Designing a minibinder for a bacterial iron-molybdenum cofactor biosynthesis domain

A surface rich in glycine and proline offers exposed backbone and small nonpolar rings. When arginines and histidines lie among them, a binder must cover those patches while accommodating polar neighbors. Such was the site on this target, a bacterial dinitrogenase iron-molybdenum cofactor biosynthesis domain-containing protein. All structures and binding effects described here were computed, and none was measured.

The target sequence was: MKIAVPVIQGRVSPHFGRSDYFAFFDIEQGKLKAGERCNPPPHAPGVIPKWLKEQETDVVITGGIGPRALDIFAQYGIKVLTGAPNLEPEELVRQHLQGTLALEENICEH

The 87-residue binder began as: SEEEDYKLAKEMVKILLKKYSFEELDKIIEKYGEAPFAMLAFKEAKKRKGIEVPEEKLIEIGALVVEYYYGDDYDSAKEEFKKYLNQ

The site comprised target loop residues H15 to R18, H43 to G46, I65 and G66, together with helical residues including I48, P67, R68 and D71. The binder faced it with its first two helices, part of its third, and the stretch from its fourth into its fifth. Each round mutated the parent sequence, meaning the best binder up to that point.

In round 1, Y to I at position 6 amounted to a neutral mutation for predicted binding. Both residues lay against target H15 from the first helix, suggesting that this contact did not require an aromatic ring. The parent kept Y6.

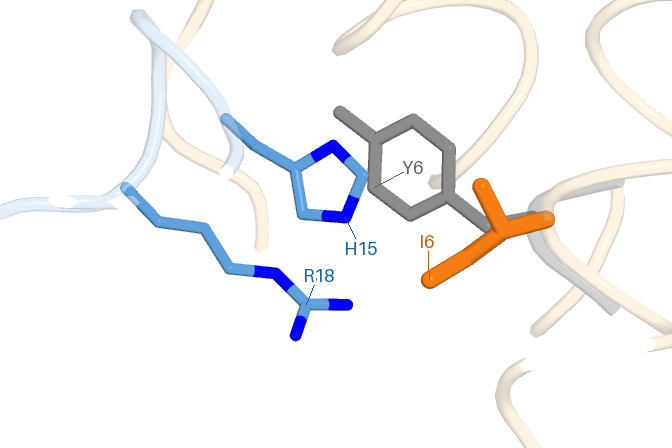
Y to I at position 6 near target H15 and R18, with the old side chain gray, the new one orange and target residues blue. In every panel, a dashed line is a polar contact in that particular model; some don't hold up in repeat predictions, and the text doesn't count them.

Carrying G to E at position 71 in round 2, the binder was predicted to bind like the parent sequence. The loop glycine had only grazed the target, whereas glutamate reached target F16 and P49. Contacts with target P67, P45 and G17 disappeared elsewhere, perhaps canceling the gain, and glycine stayed.

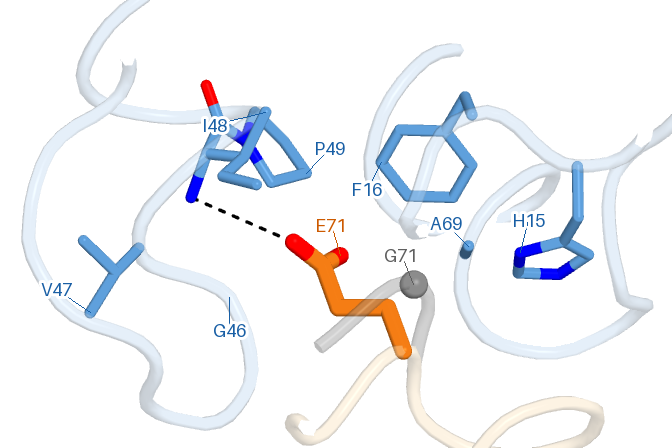
G to E at position 71, with target residues including F16, I48 and P49.

Relative to the parent, round 3's F to W at position 22 was expected to bind worse. From the second helix, F22 had covered target P67, R68 and D71. Tryptophan kept P67 and R68 but missed D71, so the larger ring apparently fitted less well. It was dropped.

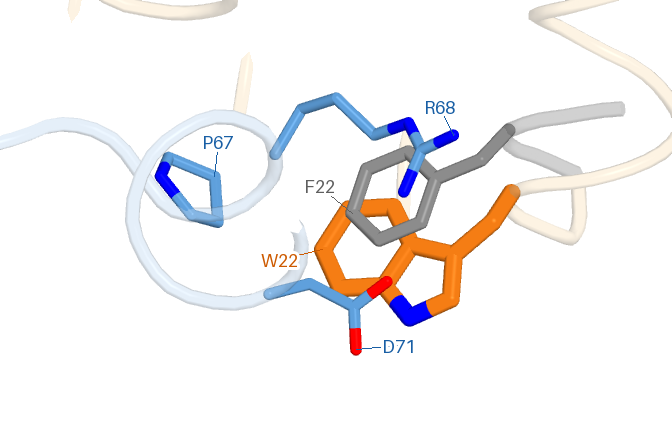
F to W at position 22, with target P67, R68 and D71.

When F to L at position 22 was introduced in round 4, predicted binding weakened. Leucine reached only target P67. Although binder Y69 also picked up that proline, contacts with target P45, G17 and R18 were lost. The branched side chain seemed unable to span the patch as the flat ring had, and F22 remained.

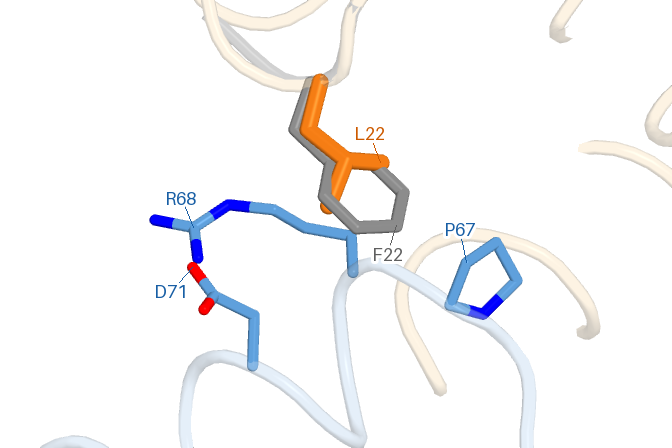
F to L at position 22, with target P67, R68 and D71 and the old binder overlaid on the new pose.

In round 5, E to K at position 67 counted as a predicted downgrade. E67, in the fourth helix, had rested against target G17 and R18 and formed a salt bridge with the arginine. The discarded lysine variant had no reliable modelled placement. Repulsion between the two positive charges was a plausible cause.

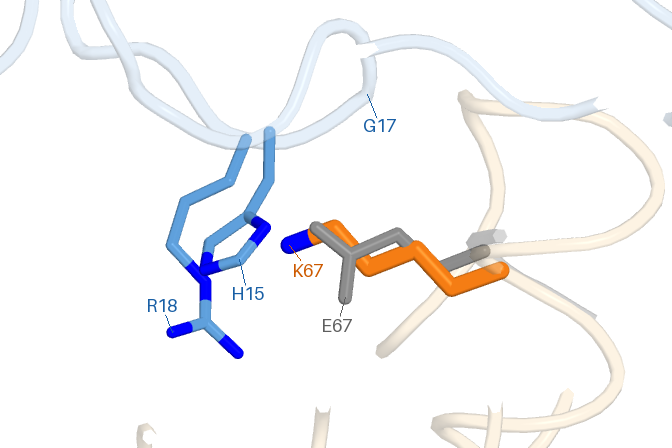
E to K at position 67, with target H15, G17 and R18.

With D to I at position 73 in round 6, the binder was expected to bind about as well as its parent. The loop aspartate had leaned on target H43, which isoleucine merely brushed, and binder Y74 lost target R18. Added hydrophobicity brought no evident benefit and was not kept.

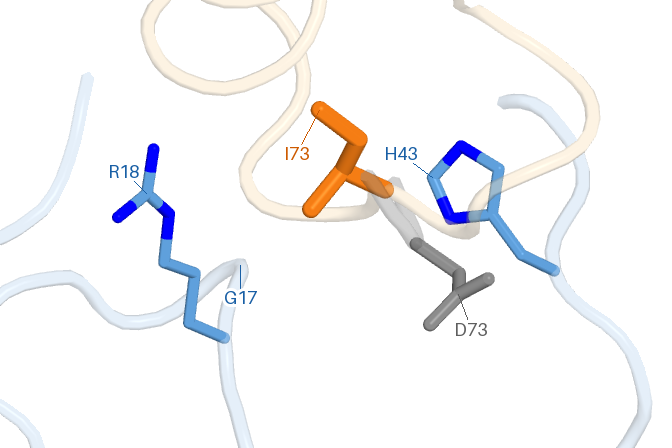
D to I at position 73, with target G17, R18 and H43.

Compared with the parent, round 7's Y to L at position 68 was predicted to bind worse. Y68, in the fourth helix, had lain over target G66 and P67, but leucine hardly reached them. Binder G71 gained a backbone hydrogen bond to target G17, while binder E34 lost target P45. A broad ring probably suited the glycine-proline surface better, and tyrosine stayed.

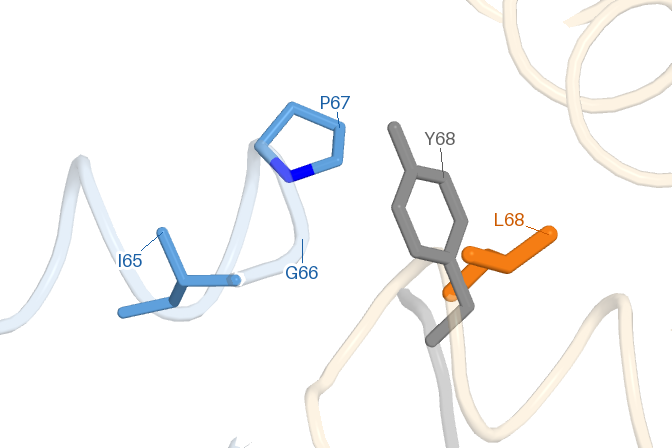
Y to L at position 68, with target I65, G66 and P67.

Introducing D to Y at position 72 in round 8 left predicted binding essentially unchanged. The loop aspartate had touched target H43 and hydrogen-bonded to the backbone of target G46. Tyrosine kept H43 and exchanged the bond for packing on target P45, which binder E34 gave up. Binder Y69 also gained target P67. The trade appeared even, and D72 was retained.

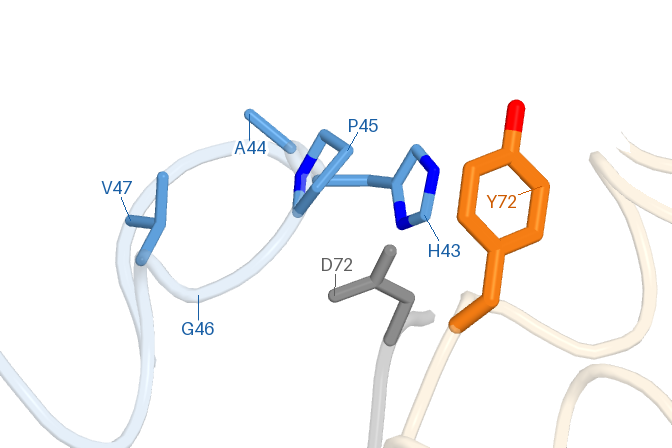
D to Y at position 72, with target H43 through V47.

Round 9's pairing of Y to H at position 6 and Y to I at position 68 was a downgrade in the calculations. The tyrosines had covered target H15 and target G66 and P67, respectively, but the variant could not be placed with confidence. The result agreed with a need for the ring at 68, although histidine might have contributed. Both mutations were discarded.

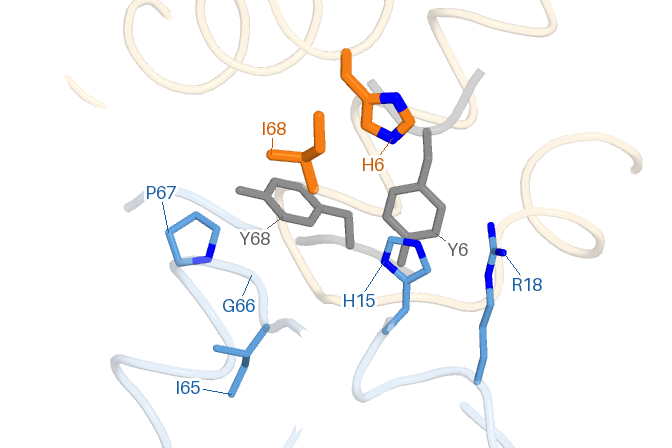
Y to I at position 68 and Y to H at position 6, with target H15, R18 and I65 through P67.

Bearing D to W at position 26 in round 10, the binder was predicted to bind far worse than the parent. D26, in the second helix, had formed a salt bridge with target R68, and without it no dependable pose emerged. Lost charge pairing, added bulk or both could have been responsible. D26 stayed.

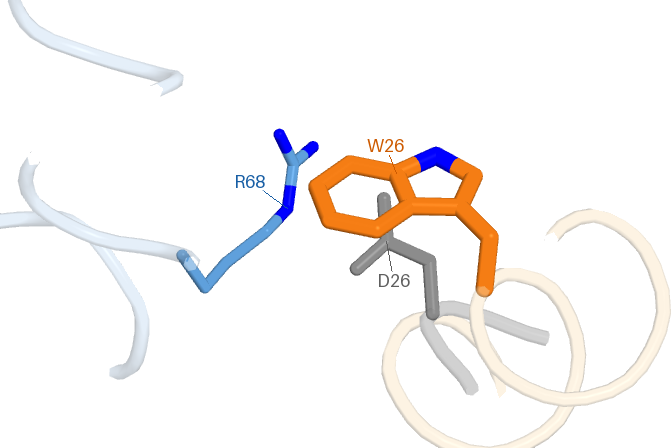
D to W at position 26, with target R68 and the variant overlaid on the earlier design's pose.

Against the parent, round 11's D to P at position 73 was expected to bind better. The residue's contact moved from target H43 to the nonpolar target I48. Proline restricts the backbone and may have favored a loop shape that suited this particular sequence. The variant became the parent.

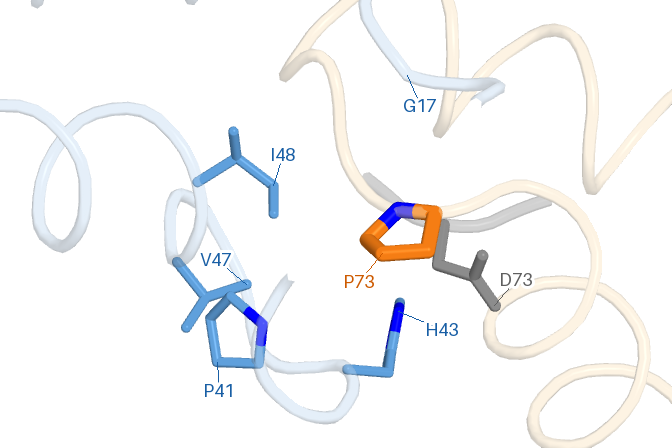
D to P at position 73, with target residues including H43, V47 and I48.

When F to S at position 22 and Y to L at position 70 were introduced in round 12, predicted binding weakened. Serine made no lasting contact, and binder V13 and L17 both lost target P67. At the end of the fourth helix, L70 kept target R68 but lacked tyrosine's contact with target P45. Earlier rounds cast suspicion on the loss of F22, though the effects were not separated. Neither mutation was kept.

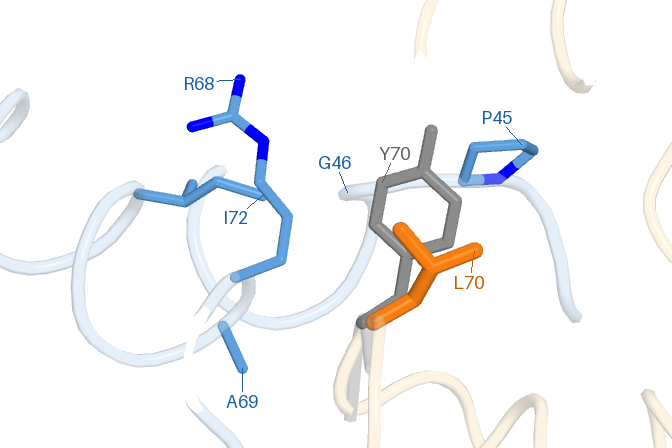
Y to L at position 70, with target residues including P45, G46 and R68.

In round 13, Y to R at position 68 with S to T at position 76 amounted to a large predicted downgrade. In this parent, Y68 both covered target G66 and P67 and made a backbone hydrogen bond to G66, whereas arginine only skimmed them. In the fifth helix, threonine lost serine's contact with target H43. The binder shifted, giving up contacts with target P45 and a backbone bond to target A69. Neither mutation could be blamed alone, and both were dropped.

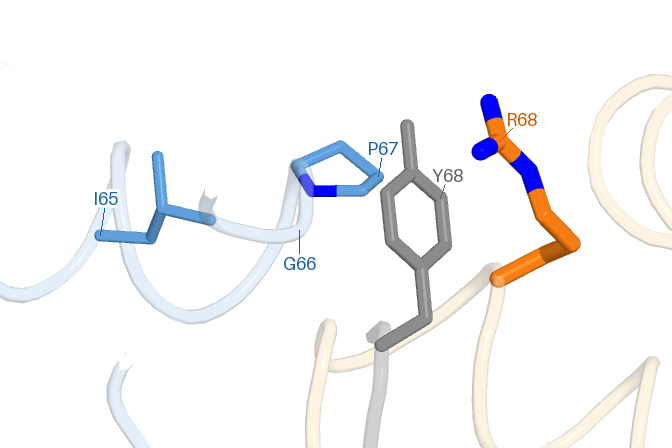
Y to R at position 68, with target I65, G66 and P67.

Carrying F to M at position 22 in round 14, the binder was predicted to bind worse than its parent. Methionine reached target P67 and R68 but, like the earlier replacements, missed target D71. Phenylalanine's shape seemed to matter beyond its hydrophobicity, and it remained.

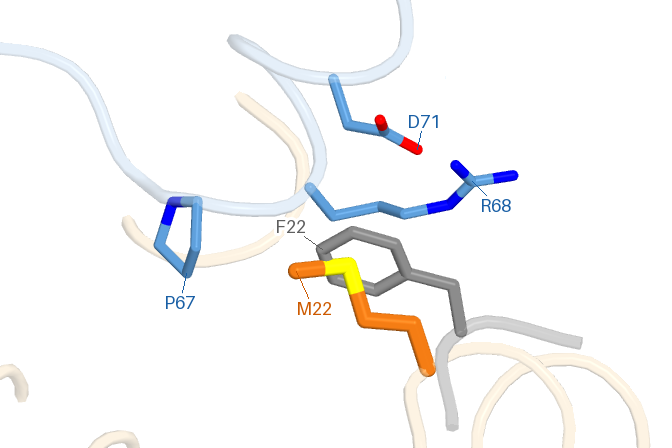
F to M at position 22, with target P67, R68 and D71.

Relative to the parent, round 15's E to M at position 67 with Y to L at position 70 was expected to bind better. Methionine surrendered the salt bridge but still lay against target G17 and R18 and added target H15. Leucine, now with F22 present, kept target P45 and R68 and added target G46. Closer nonpolar packing may have explained the gain, which belonged to the pair. Both mutations entered the parent sequence.

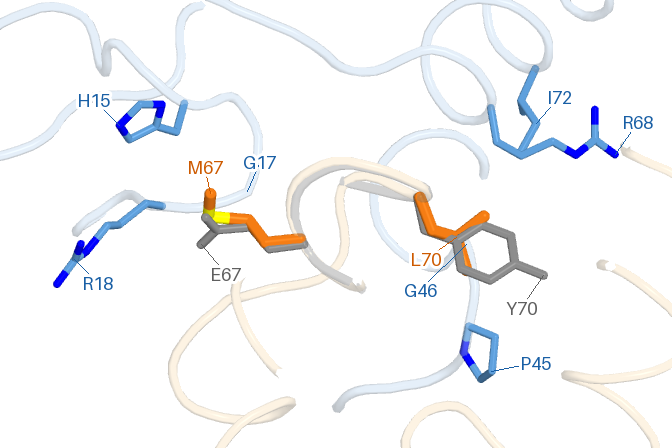
Y to L at position 70 and E to M at position 67, with target residues including H15, R18, P45, G46 and R68.

When P to D at position 73 restored the original residue in round 16, predicted binding improved. Proline had rested on target I48, while aspartate only grazed it and target G17, and binder S76 lost a hydrogen bond to target H43. These contacts did not explain the gain. The preference at 73 apparently depended on the neighboring mutations, and D73 was carried forward.

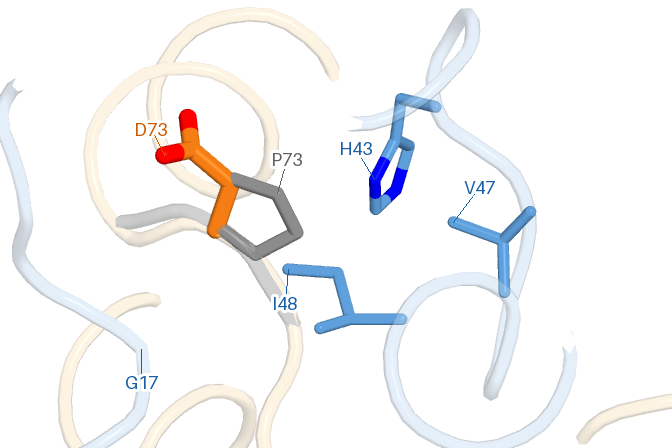
P to D at position 73, with target G17, H43, V47 and I48.

In round 17, E to K at position 11 counted as neutral for predicted binding. Neither residue held a contact with the target from this spot in the first helix, which probably explained why charge reversal was tolerated. The parent was unchanged.

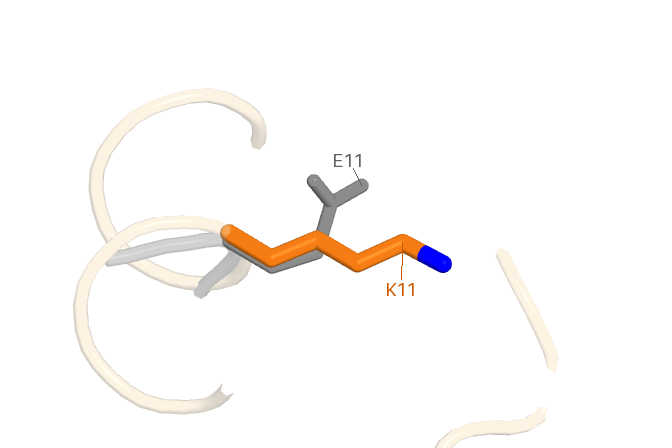
E to K at position 11, with no target residue near enough to draw.

With both E to K at position 11 and M to Y at position 12 in round 18, the binder was expected to bind like the parent. Neither position engaged the target before or after. Binder E3 gained a hydrogen bond to target H15 without evident benefit, and the pair was set aside.

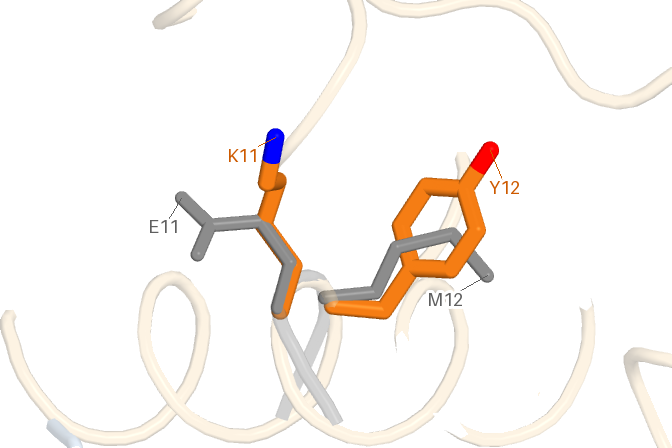
E to K at position 11 and M to Y at position 12, with no target residue near enough to draw.

Compared with the parent, round 19's P to G at position 36 with M to E at position 67 was predicted to bind about the same. Position 36, in the third helix, had no stable target contact either way. Methionine had touched target H15 and G17, while glutamate touched target G17 and R18 and hydrogen-bonded to the G17 backbone. This hinted that L70 had supplied the gain in round 15, although the accompanying glycine left that unproven. The parent stood.

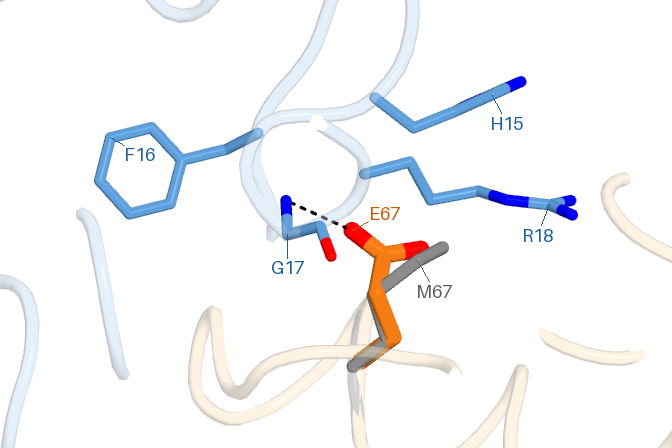
M to E at position 67, with target H15 through R18.

The best design overall came from round 16 and differed from the start only by E to M at position 67 and Y to L at position 70. It had a confidently modelled interface and was predicted to bind far better than the starting binder.

Its sequence was: SEEEDYKLAKEMVKILLKKYSFEELDKIIEKYGEAPFAMLAFKEAKKRKGIEVPEEKLIEIGALVVMYYLGDDYDSAKEEFKKYLNQ

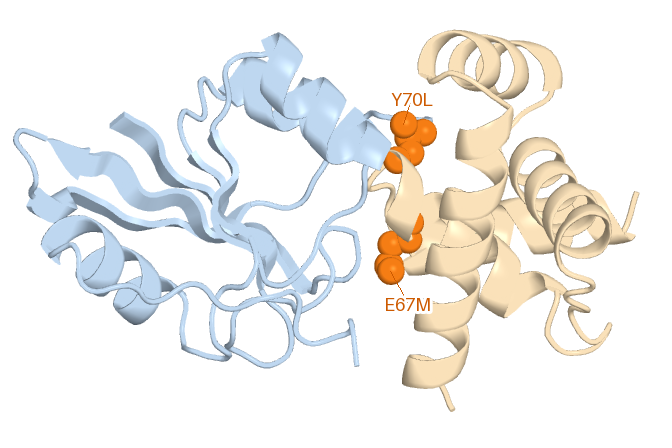
The final complex, with the target pale blue, the binder pale orange and side chains that differ from the start as orange spheres.

The predictions favored a binder that enclosed target G66, P67 and R68. They called for phenylalanine at binder position 22, tyrosine at 68 and an acidic residue at 26 to pair with the arginine. Binder V13 and L17 completed the cover over target P67, and backbone hydrogen bonds from binder Y68, Y69 and Y74 ran through the modelled interface. Leucine at 70, against target P45 and G46, was favored alongside either methionine or glutamate at 67, facing target G17. Binder positions 6, 11, 12, 71 and 72 tolerated some change, while the choice at 73 depended on context. The calculations argued against replacing the rings at 22 and 68, exchanging D26 for a bulky uncharged residue, or placing a positive charge at 67 beside target R18.